Designing a small helical binder for a Solanaceae zinc-binding domain protein

The chemical problem at this site is how to cover a broad, largely greasy surface that has polar and charged groups scattered through it. The target, a reverse transcriptase zinc-binding domain-containing protein from Solanaceae, presents aromatic and aliphatic side chains from both helices and loops. The binder, a helical miniprotein of 73 residues, has to fit against them while keeping its own fold. All structures and binding effects described here come from computation, and none has been measured.

Target sequence: MPWKCLMFGNAARPKAKFTVWLQMQNILLTADRLNKWGMMIDTKCSLCQKAKETRDHLFVECEYTKAVMHKLMSWTQNQSIVAGSWEQHVQEVIKRAKGKSKEAQLFKMLYSELVHYIWIERNRRIFEKTSIGWERIAKEIACVCCVRAPPRIVDIVQRYSF

Starting binder: DEEEERERIRRMKERIIRYMKEKGFNEEFIEWIDELFEKIFEMMVDAEDDLGFSLEDMRDYLANIKRIIKLQQ

Backbone model:
């Protein structure tokens, strides 16, 4: 598992790491998978309304998700992740998460919390018929990461103005 | 007790699977849930201790599956 680095030394909440563990193995119950098993559900992405919900769409191609990711990368003074495929996305995520630098540790926490917040918002839209805009989701992710930042990285997190 | 909580979660999974069988859900879907759940449990027990998954995460995952299968009702 080349993405295993996301699971270790990661200050994200256990539930966020769990969501990434499911995501990386393509075992989240996305609408395309449920439809394949015969469930009669709308497969249109609940976040952007522009394409079929697959794992790859939800986390790589979706404009809502990309807006959240772009905001968080900008907040932490990083280049945006540009990927045309799931494989390119994972390679870039591993590259930024690998190693023991403060930047890598911040990135893996941010990424994991982003994945979890996207999944929770998708579920909220499907099951509770309420929604939160991407700007507020990005802010909530930043807040969780600020609260959870270990002493080693708290100074870089405090330097950034969201 | 942690062993009692694991057993409660297993019974919750078994009730979900029984419900799905009674309602005629796709057998591949049912088998996939059962196998995945046992894999997650084995990882938590064997836990290179490093994954940090909790029994709460398992319960939340079951609750989400329960919500999904109810969409057809």
């Amino acid at each position: 598992m080349p993405w295993k680095c996301l699971m270790f030394g990661n200050a994200a909440r256990p539930k966020a790491k769990f969501t990434v563990w499911l995501q990386m193995q393509n075992i989240l119950l996305t609408a395309d998978r449920l439809n394949k098993w015969g469930m009669m559900i709308d497969t249109k992405c609940s976040l952007c309304q522009k394409a079929k919900e697959t794992r790859d769409h939800l986390f790589v191609e979706c404009e809502y998700t990309k807006a959240v990711m772009h905001k968080l990368m900008s907040w932490t003074q990083n280049q945006s992740i540009v990927a045309g495929s799931w494989e390119q996305h994972v390679q870039e995520v591993i590259k930024r998460a690998k190693g023991k630098s403060k930047e890598a540790q911040l990135f893996k926490m941010l990424y994991s919390e982003l994945v979890h917040y996207i999944w929770i918002e998708r579920n909220r839209r499907i099951f509770e018929k309420t929604s939160i805009g991407w700007e507020r989701i990005a802010k909530e992710i930043a807040c969780v990461c600020c609260v959870r930042a270990p002493p080693r990285i708290v100074d870089i997190v405090q330097r950034y103005s969201f | 007790d942690e062993e009692e909580e694991r057993e409660r979660i297993r019974r919750m999974k078994e009730r979900i699977i029984r419900y799905m069988k009674e309602k005629g859900f796709n057998e591949e879907f049912i088998e996939w849930i059962d196998e995945l759940f046992e894999k997650i449990f084995e990882m938590m027990v064997d836990a290179e201790d490093d994954l940090g998954f909790s029994l709460e995460d398992m319960r939340d995952y079951l609750a989400n599956i329960k919500r999904i299968i109810k969409l057809q009702q």

In the starting model, the binder's second helix runs past target W37, I27 and W21. The loop after it places F53 against target K17, F18 and W21, and the third helix runs from target K15 toward F127. Mutations always refer to the binder. Each mutant is made from, and compared with, the best design so far, which I call the reference.

D57E raises the predicted affinity. The aspartate, on the third helix, lies against target K15 and F18, and glutamate keeps both while also reaching P14. The extra methylene probably gives a little more packing surface without giving up the negative charge near the lysine, though no salt bridge is evident. This mutant becomes the reference.

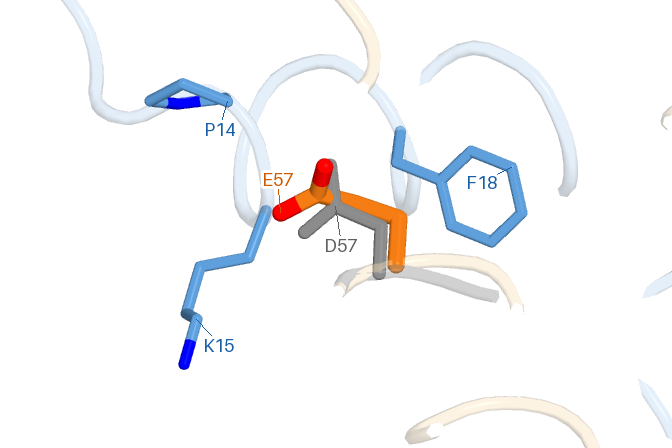
D57E beside target P14, K15 and F18, with the old side chain in gray, the new one in orange and target residues in blue. Each close-up shows one of several predicted models, with close polar atoms joined by dashes; the text goes by what most predictions agree on, which may be fewer bonds.

W32H ranks higher and is carried forward too. The tryptophan, on the second helix, spreads over target I27, L29, R33 and W37, whereas histidine touches only W37. Nearby, binder F29 gains a backbone hydrogen bond to target W37 and binder I33 packs against that residue, while F25 and N26 lose their target contacts. The smaller ring may let the helix settle differently, but the contacts alone do not explain the gain.

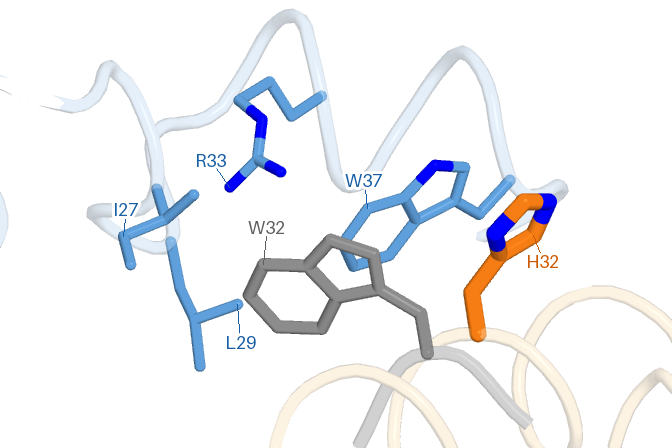
W32H with target I27, L29, R33 and W37.

With N26D, predicted binding is unchanged. This loop asparagine only grazes target W37 and G38, and aspartate grazes W37 alone. The backbone hydrogen bond from binder F29 disappears as well, at no evident cost. The reference stands.

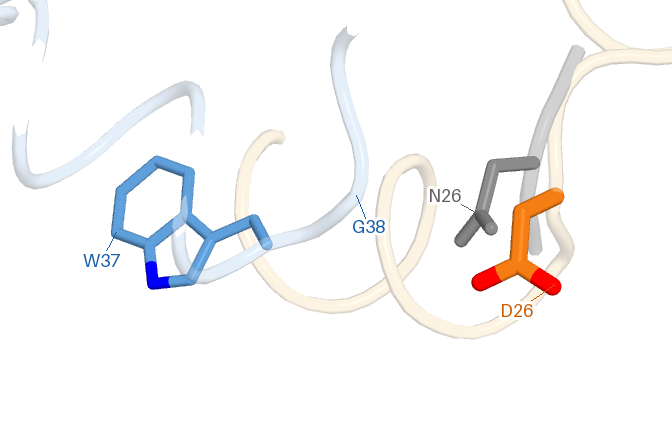
N26D near target W37 and G38.

M43E is predicted to be harmless, but is not kept. The methionine, on the second helix, rests on target W21 and Q25, and glutamate retains W21. Its methylenes can presumably lie on the indole while the carboxylate stays in water.

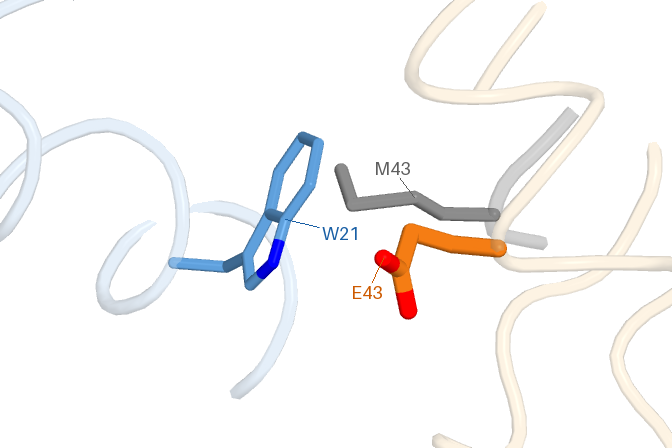
M43E at target W21, with the old binder overlaid on the new pose.

I65K is predicted to diminish binding sharply. The isoleucine, on the third helix, only brushes target L29, yet with lysine there the complex cannot be modelled with confidence. One possibility is that this residue supports the binder's own core, where a buried charge would be costly. The mutant is discarded.

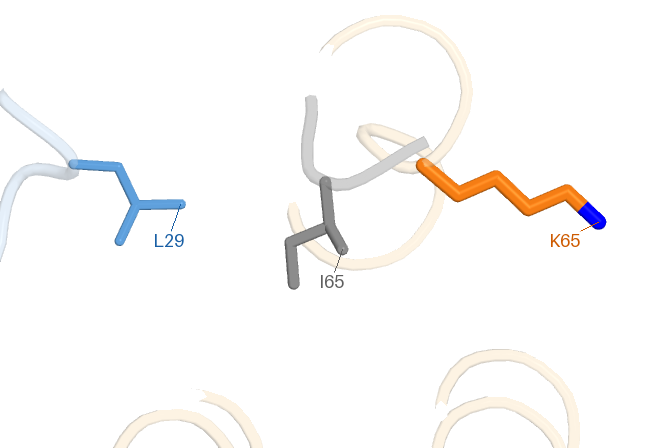
I65K next to target L29.

F29W+I40M+L51R+I65L ranks much lower and is also dropped. Binder F29 packs against target L34, W37 and M39, and tryptophan loses both L34 and the backbone hydrogen bond to W37. Methionine at binder position 40 exchanges target L22 and I27 for F18. Arginine at 51 gives up the leucine's packing on target M7, F8 and W21 and makes only glancing contacts, while leucine at 65 improves contact with target L29. Two hydrophobic patches thus look less well covered, but no single mutation can be blamed.

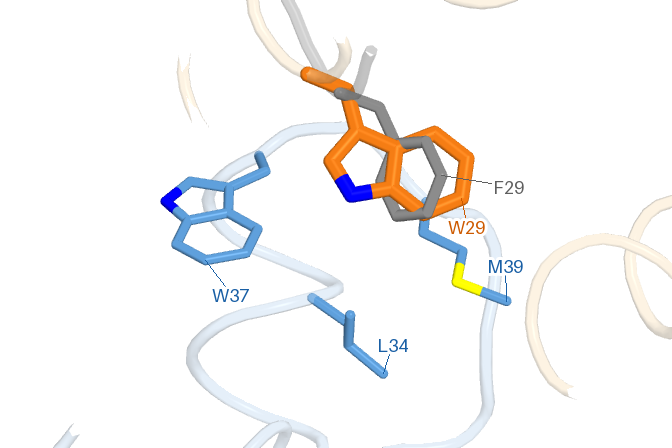
F29W with target L34, W37 and M39.

For E56Q+Y61L+N64F+I68V, predicted binding is improved, and all four mutations enter the reference. On the third helix, N64 only skims target L29, W119, N123 and F127, whereas phenylalanine packs against all of them. Leucine at binder position 61 sits on target F18, where tyrosine lay on L22 and L29. Valine at 68 keeps target L34 and M39 but releases L29 and F127, and position 56 has no lasting target contact in either form. My reading is that the new ring fills a mostly nonpolar hollow and its smaller neighbors make room, although the mutations are not tested separately.

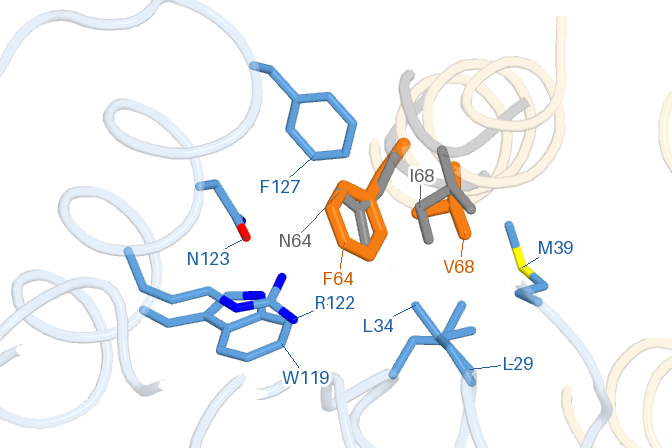
I68V and N64F among target L29, L34, M39, W119, R122, N123 and F127.

Q72G leaves the predicted affinity where it was, so glutamine stays. Near the binder's C-terminus, the glutamine lies against target M39, which glycine hardly reaches. Since the whole side chain can go, that contact probably contributes little.

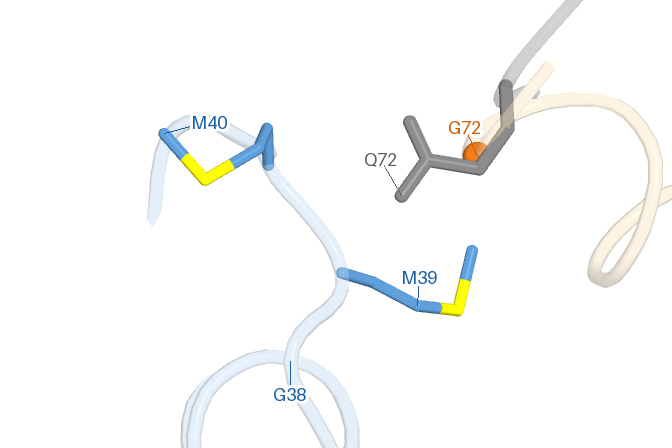
Q72G near target G38, M39 and M40.

N26D, tried again on the current reference, ranks about level with it. Here the asparagine does pack on target W37, and aspartate loses that contact as the second helix trades several others. Neutral results in two backgrounds suggest that little depends on this side chain, and it is left alone.

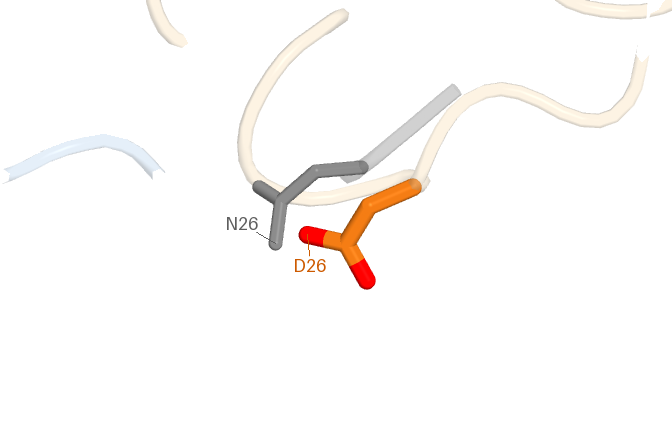
N26D with the old binder overlaid on the new pose and no target residue close enough to draw.

F29H is predicted to be very harmful. The phenylalanine, early in the second helix, is surrounded by target L29, L34, W37 and M39. Histidine keeps W37, hydrogen bonds to its backbone and touches G38, but loses both leucines and the methionine. A new hydrogen bond apparently cannot pay for that lost hydrophobic burial, and F29 is retained.

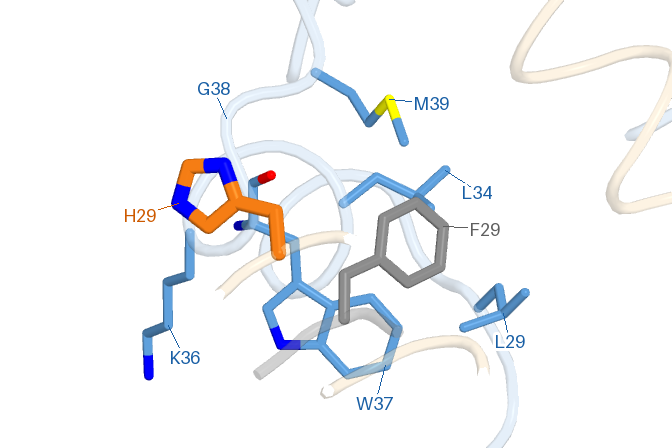
F29H with target L29, L34, K36, W37, G38 and M39.

Predicted affinity is lower for F29L+M43E+D50N+Q72L, which is set aside. Leucine at binder position 29 reaches only W37 of the target pocket. Glutamate at 43 still rests on target W21, asparagine at 50 loosens the aspartate's contact with target F8, and leucine at 72 adds target I41 to M39. M43E was neutral by itself in an earlier background, and the underfilled pocket is my main suspect, though this combination cannot prove it.

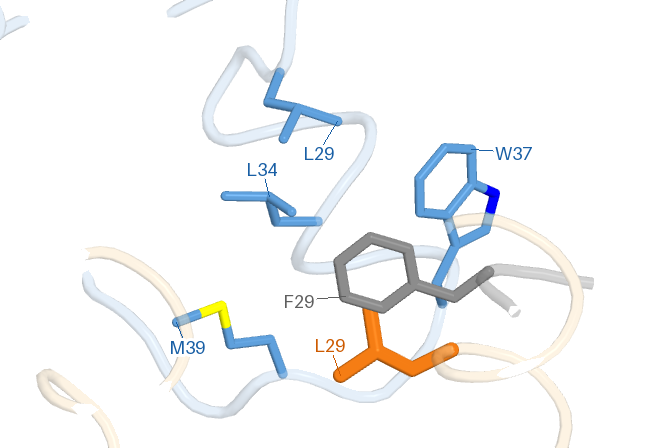
F29L with target L29, L34, W37 and M39.

F25Y+E57M+F64K+I65M greatly reduces predicted binding and is rejected. No reliable pose emerges, so only the old contacts can guide us: F25 on target M39, E57 on target P14, K15 and F18, F64 in the hollow by target W119, and I65 at the edge of target L29. Lysine in that hollow would be chemically unfavorable, but the other mutations may contribute too.

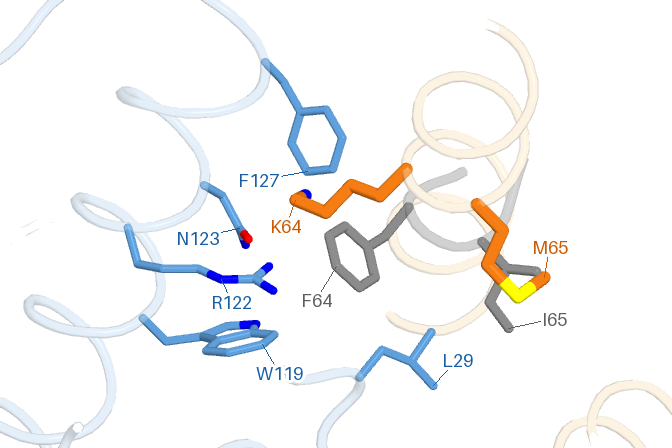
F64K and I65M with target L29, W119, R122, N123 and F127.

V68T makes no clear difference to predicted binding, and valine remains. Threonine keeps target L34 but loses M39, while binder L71 picks up target I126. The two side chains have nearly the same branched shape, which may be why a hydroxyl is tolerated.

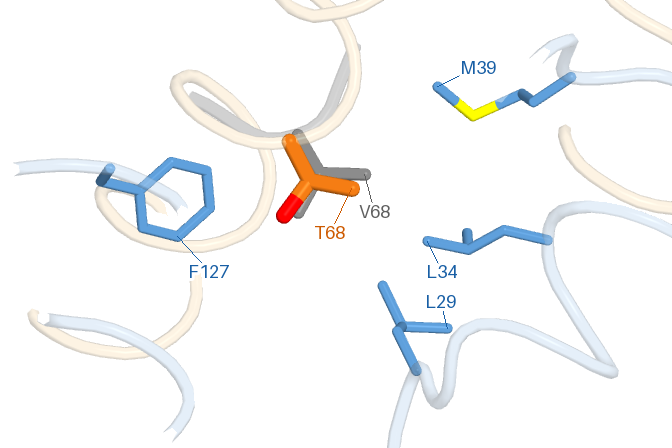
V68T with target L29, L34, M39 and F127.

K39M ranks alongside the reference without replacing it. The lysine, on the second helix, lies on target W21 and hydrogen bonds to target Q25, whereas methionine turns to target I27. Either the new packing offsets the lost contacts, or neither arrangement matters much.

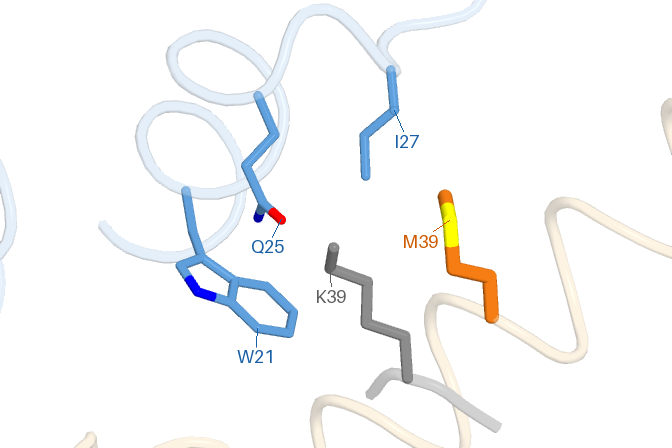
K39M with target W21, Q25 and I27.

E28M is predicted to be harmless and is not adopted. Both side chains, at the start of the second helix, make only fleeting contact with target W37. Added hydrophobic surface presumably earns nothing when it stays unburied.

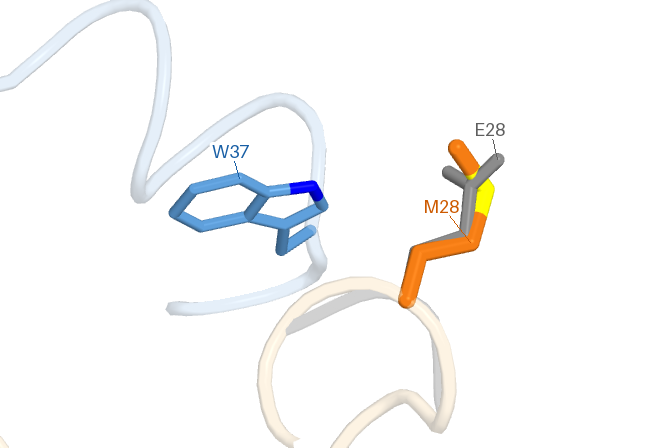
E28M near target W37.

Predicted binding is also unchanged by I40L. Both isomers pack on target F18 and W21, so this aromatic patch seems to accept either branching pattern. Binder F29 loses target M39 and binder L36 loses target I27 without evident penalty. The reference keeps isoleucine.

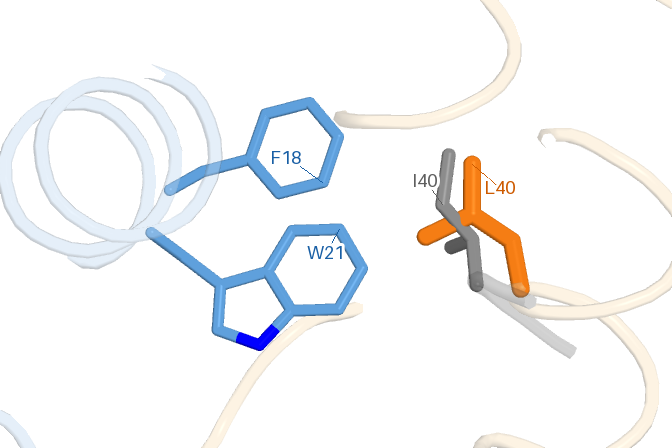
I40L against target F18 and W21.

L36M ranks about the same as the reference, which stands. The leucine, midway along the second helix, touches target I27, and methionine extends to L29 as well. Binder H32 gains a hydrogen bond to the backbone of target I27, but binder K39 loses target W21 and Q25, so gains and losses may cancel.

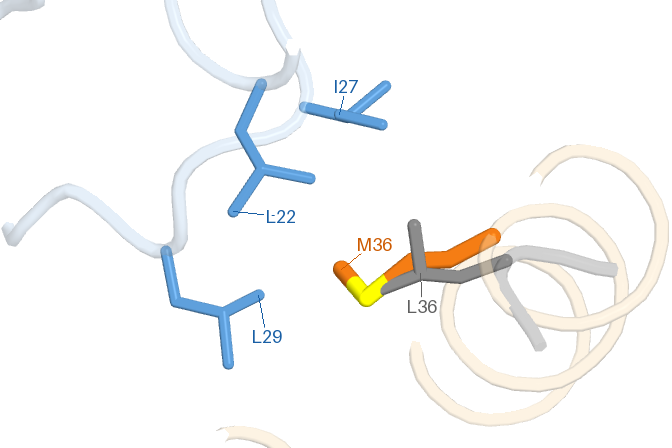
L36M with target L22, I27 and L29.

Q72R has no appreciable effect on predicted affinity and is not kept. Arginine makes looser contact with target M39 than glutamine does and finds no charged partner. As with glycine, this points to a permissive position at the rim.

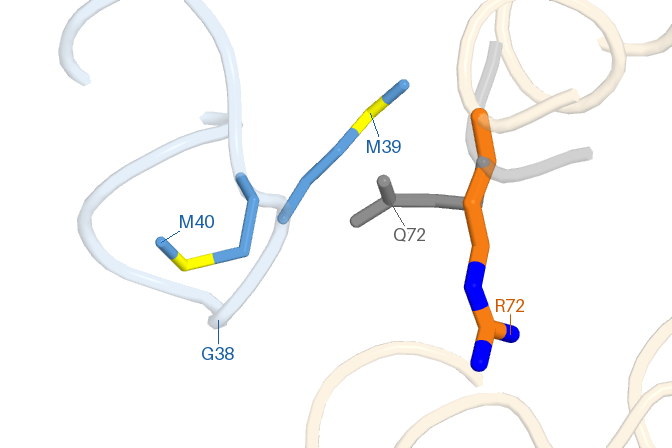
Q72R near target G38, M39 and M40.

With D46K, predicted binding is essentially unchanged, and aspartate stays. Neither side chain has a persistent target contact, so the charge reversal probably faces solvent. Contacts shuffle further up the second helix, much as they do in other neutral mutants.

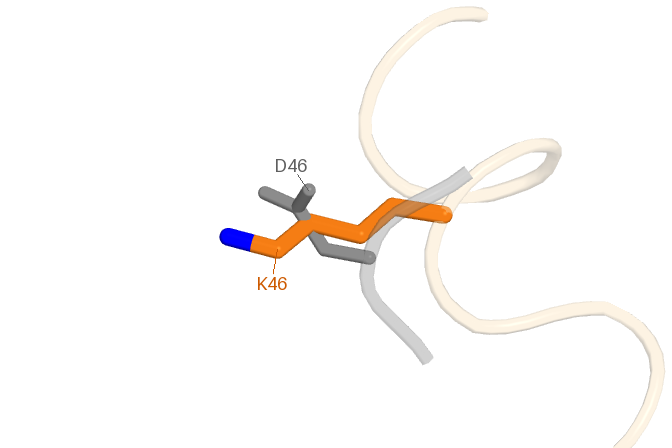
D46K with the old binder overlaid on the new pose and no target residue near enough to draw.

The best design overall is therefore D57E+W32H+E56Q+Y61L+N64F+I68V. It ranks far higher than the starting binder, and its interface is predicted with confidence.

Final binder: DEEEERERIRRMKERIIRYMKEKGFNEEFIEHIDELFEKIFEMMVDAEDDLGFSLQEMRDLLAFIKRVIKLQQ

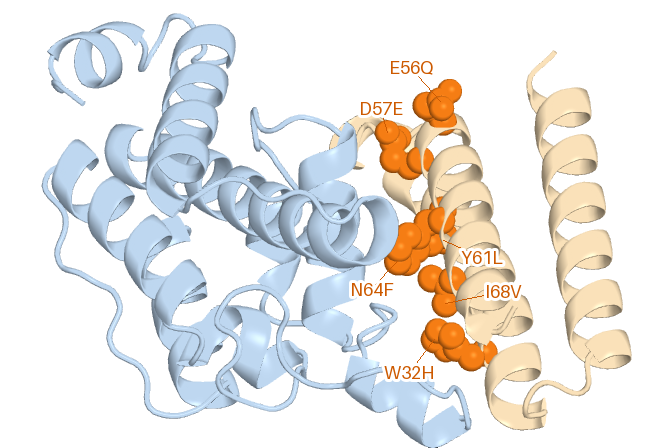
The whole final complex, with the target in pale blue, the binder in pale orange and the side chains that differ from the start as orange spheres.

For this target, the predictions favor well-fitted hydrophobic side chains at a few sites. The clearest is phenylalanine at binder position 29, against target L29, L34, W37 and M39, since every mutant that replaces it ranks lower. They also favor phenylalanine at 64, against target L29, W119, N123 and F127, as part of a set with smaller aliphatic residues at 61 and 68. Histidine is preferred to tryptophan at 32, and glutamate to aspartate at 57. Isoleucine or leucine at 40 covers target F18 and W21. Binder L51 and F53 pack along the target stretch from M7 to W21, and binder R67 forms a salt bridge with target E128, though none of these is tested alone.

The predictions argue against histidine at 29 and lysine at 65, and, less directly, against positive charges at 51 and 64. Binder positions 26, 28, 36, 39, 43, 46, 68 and 72 tolerate the single substitutions tried, but none of those substitutions brings a predicted gain.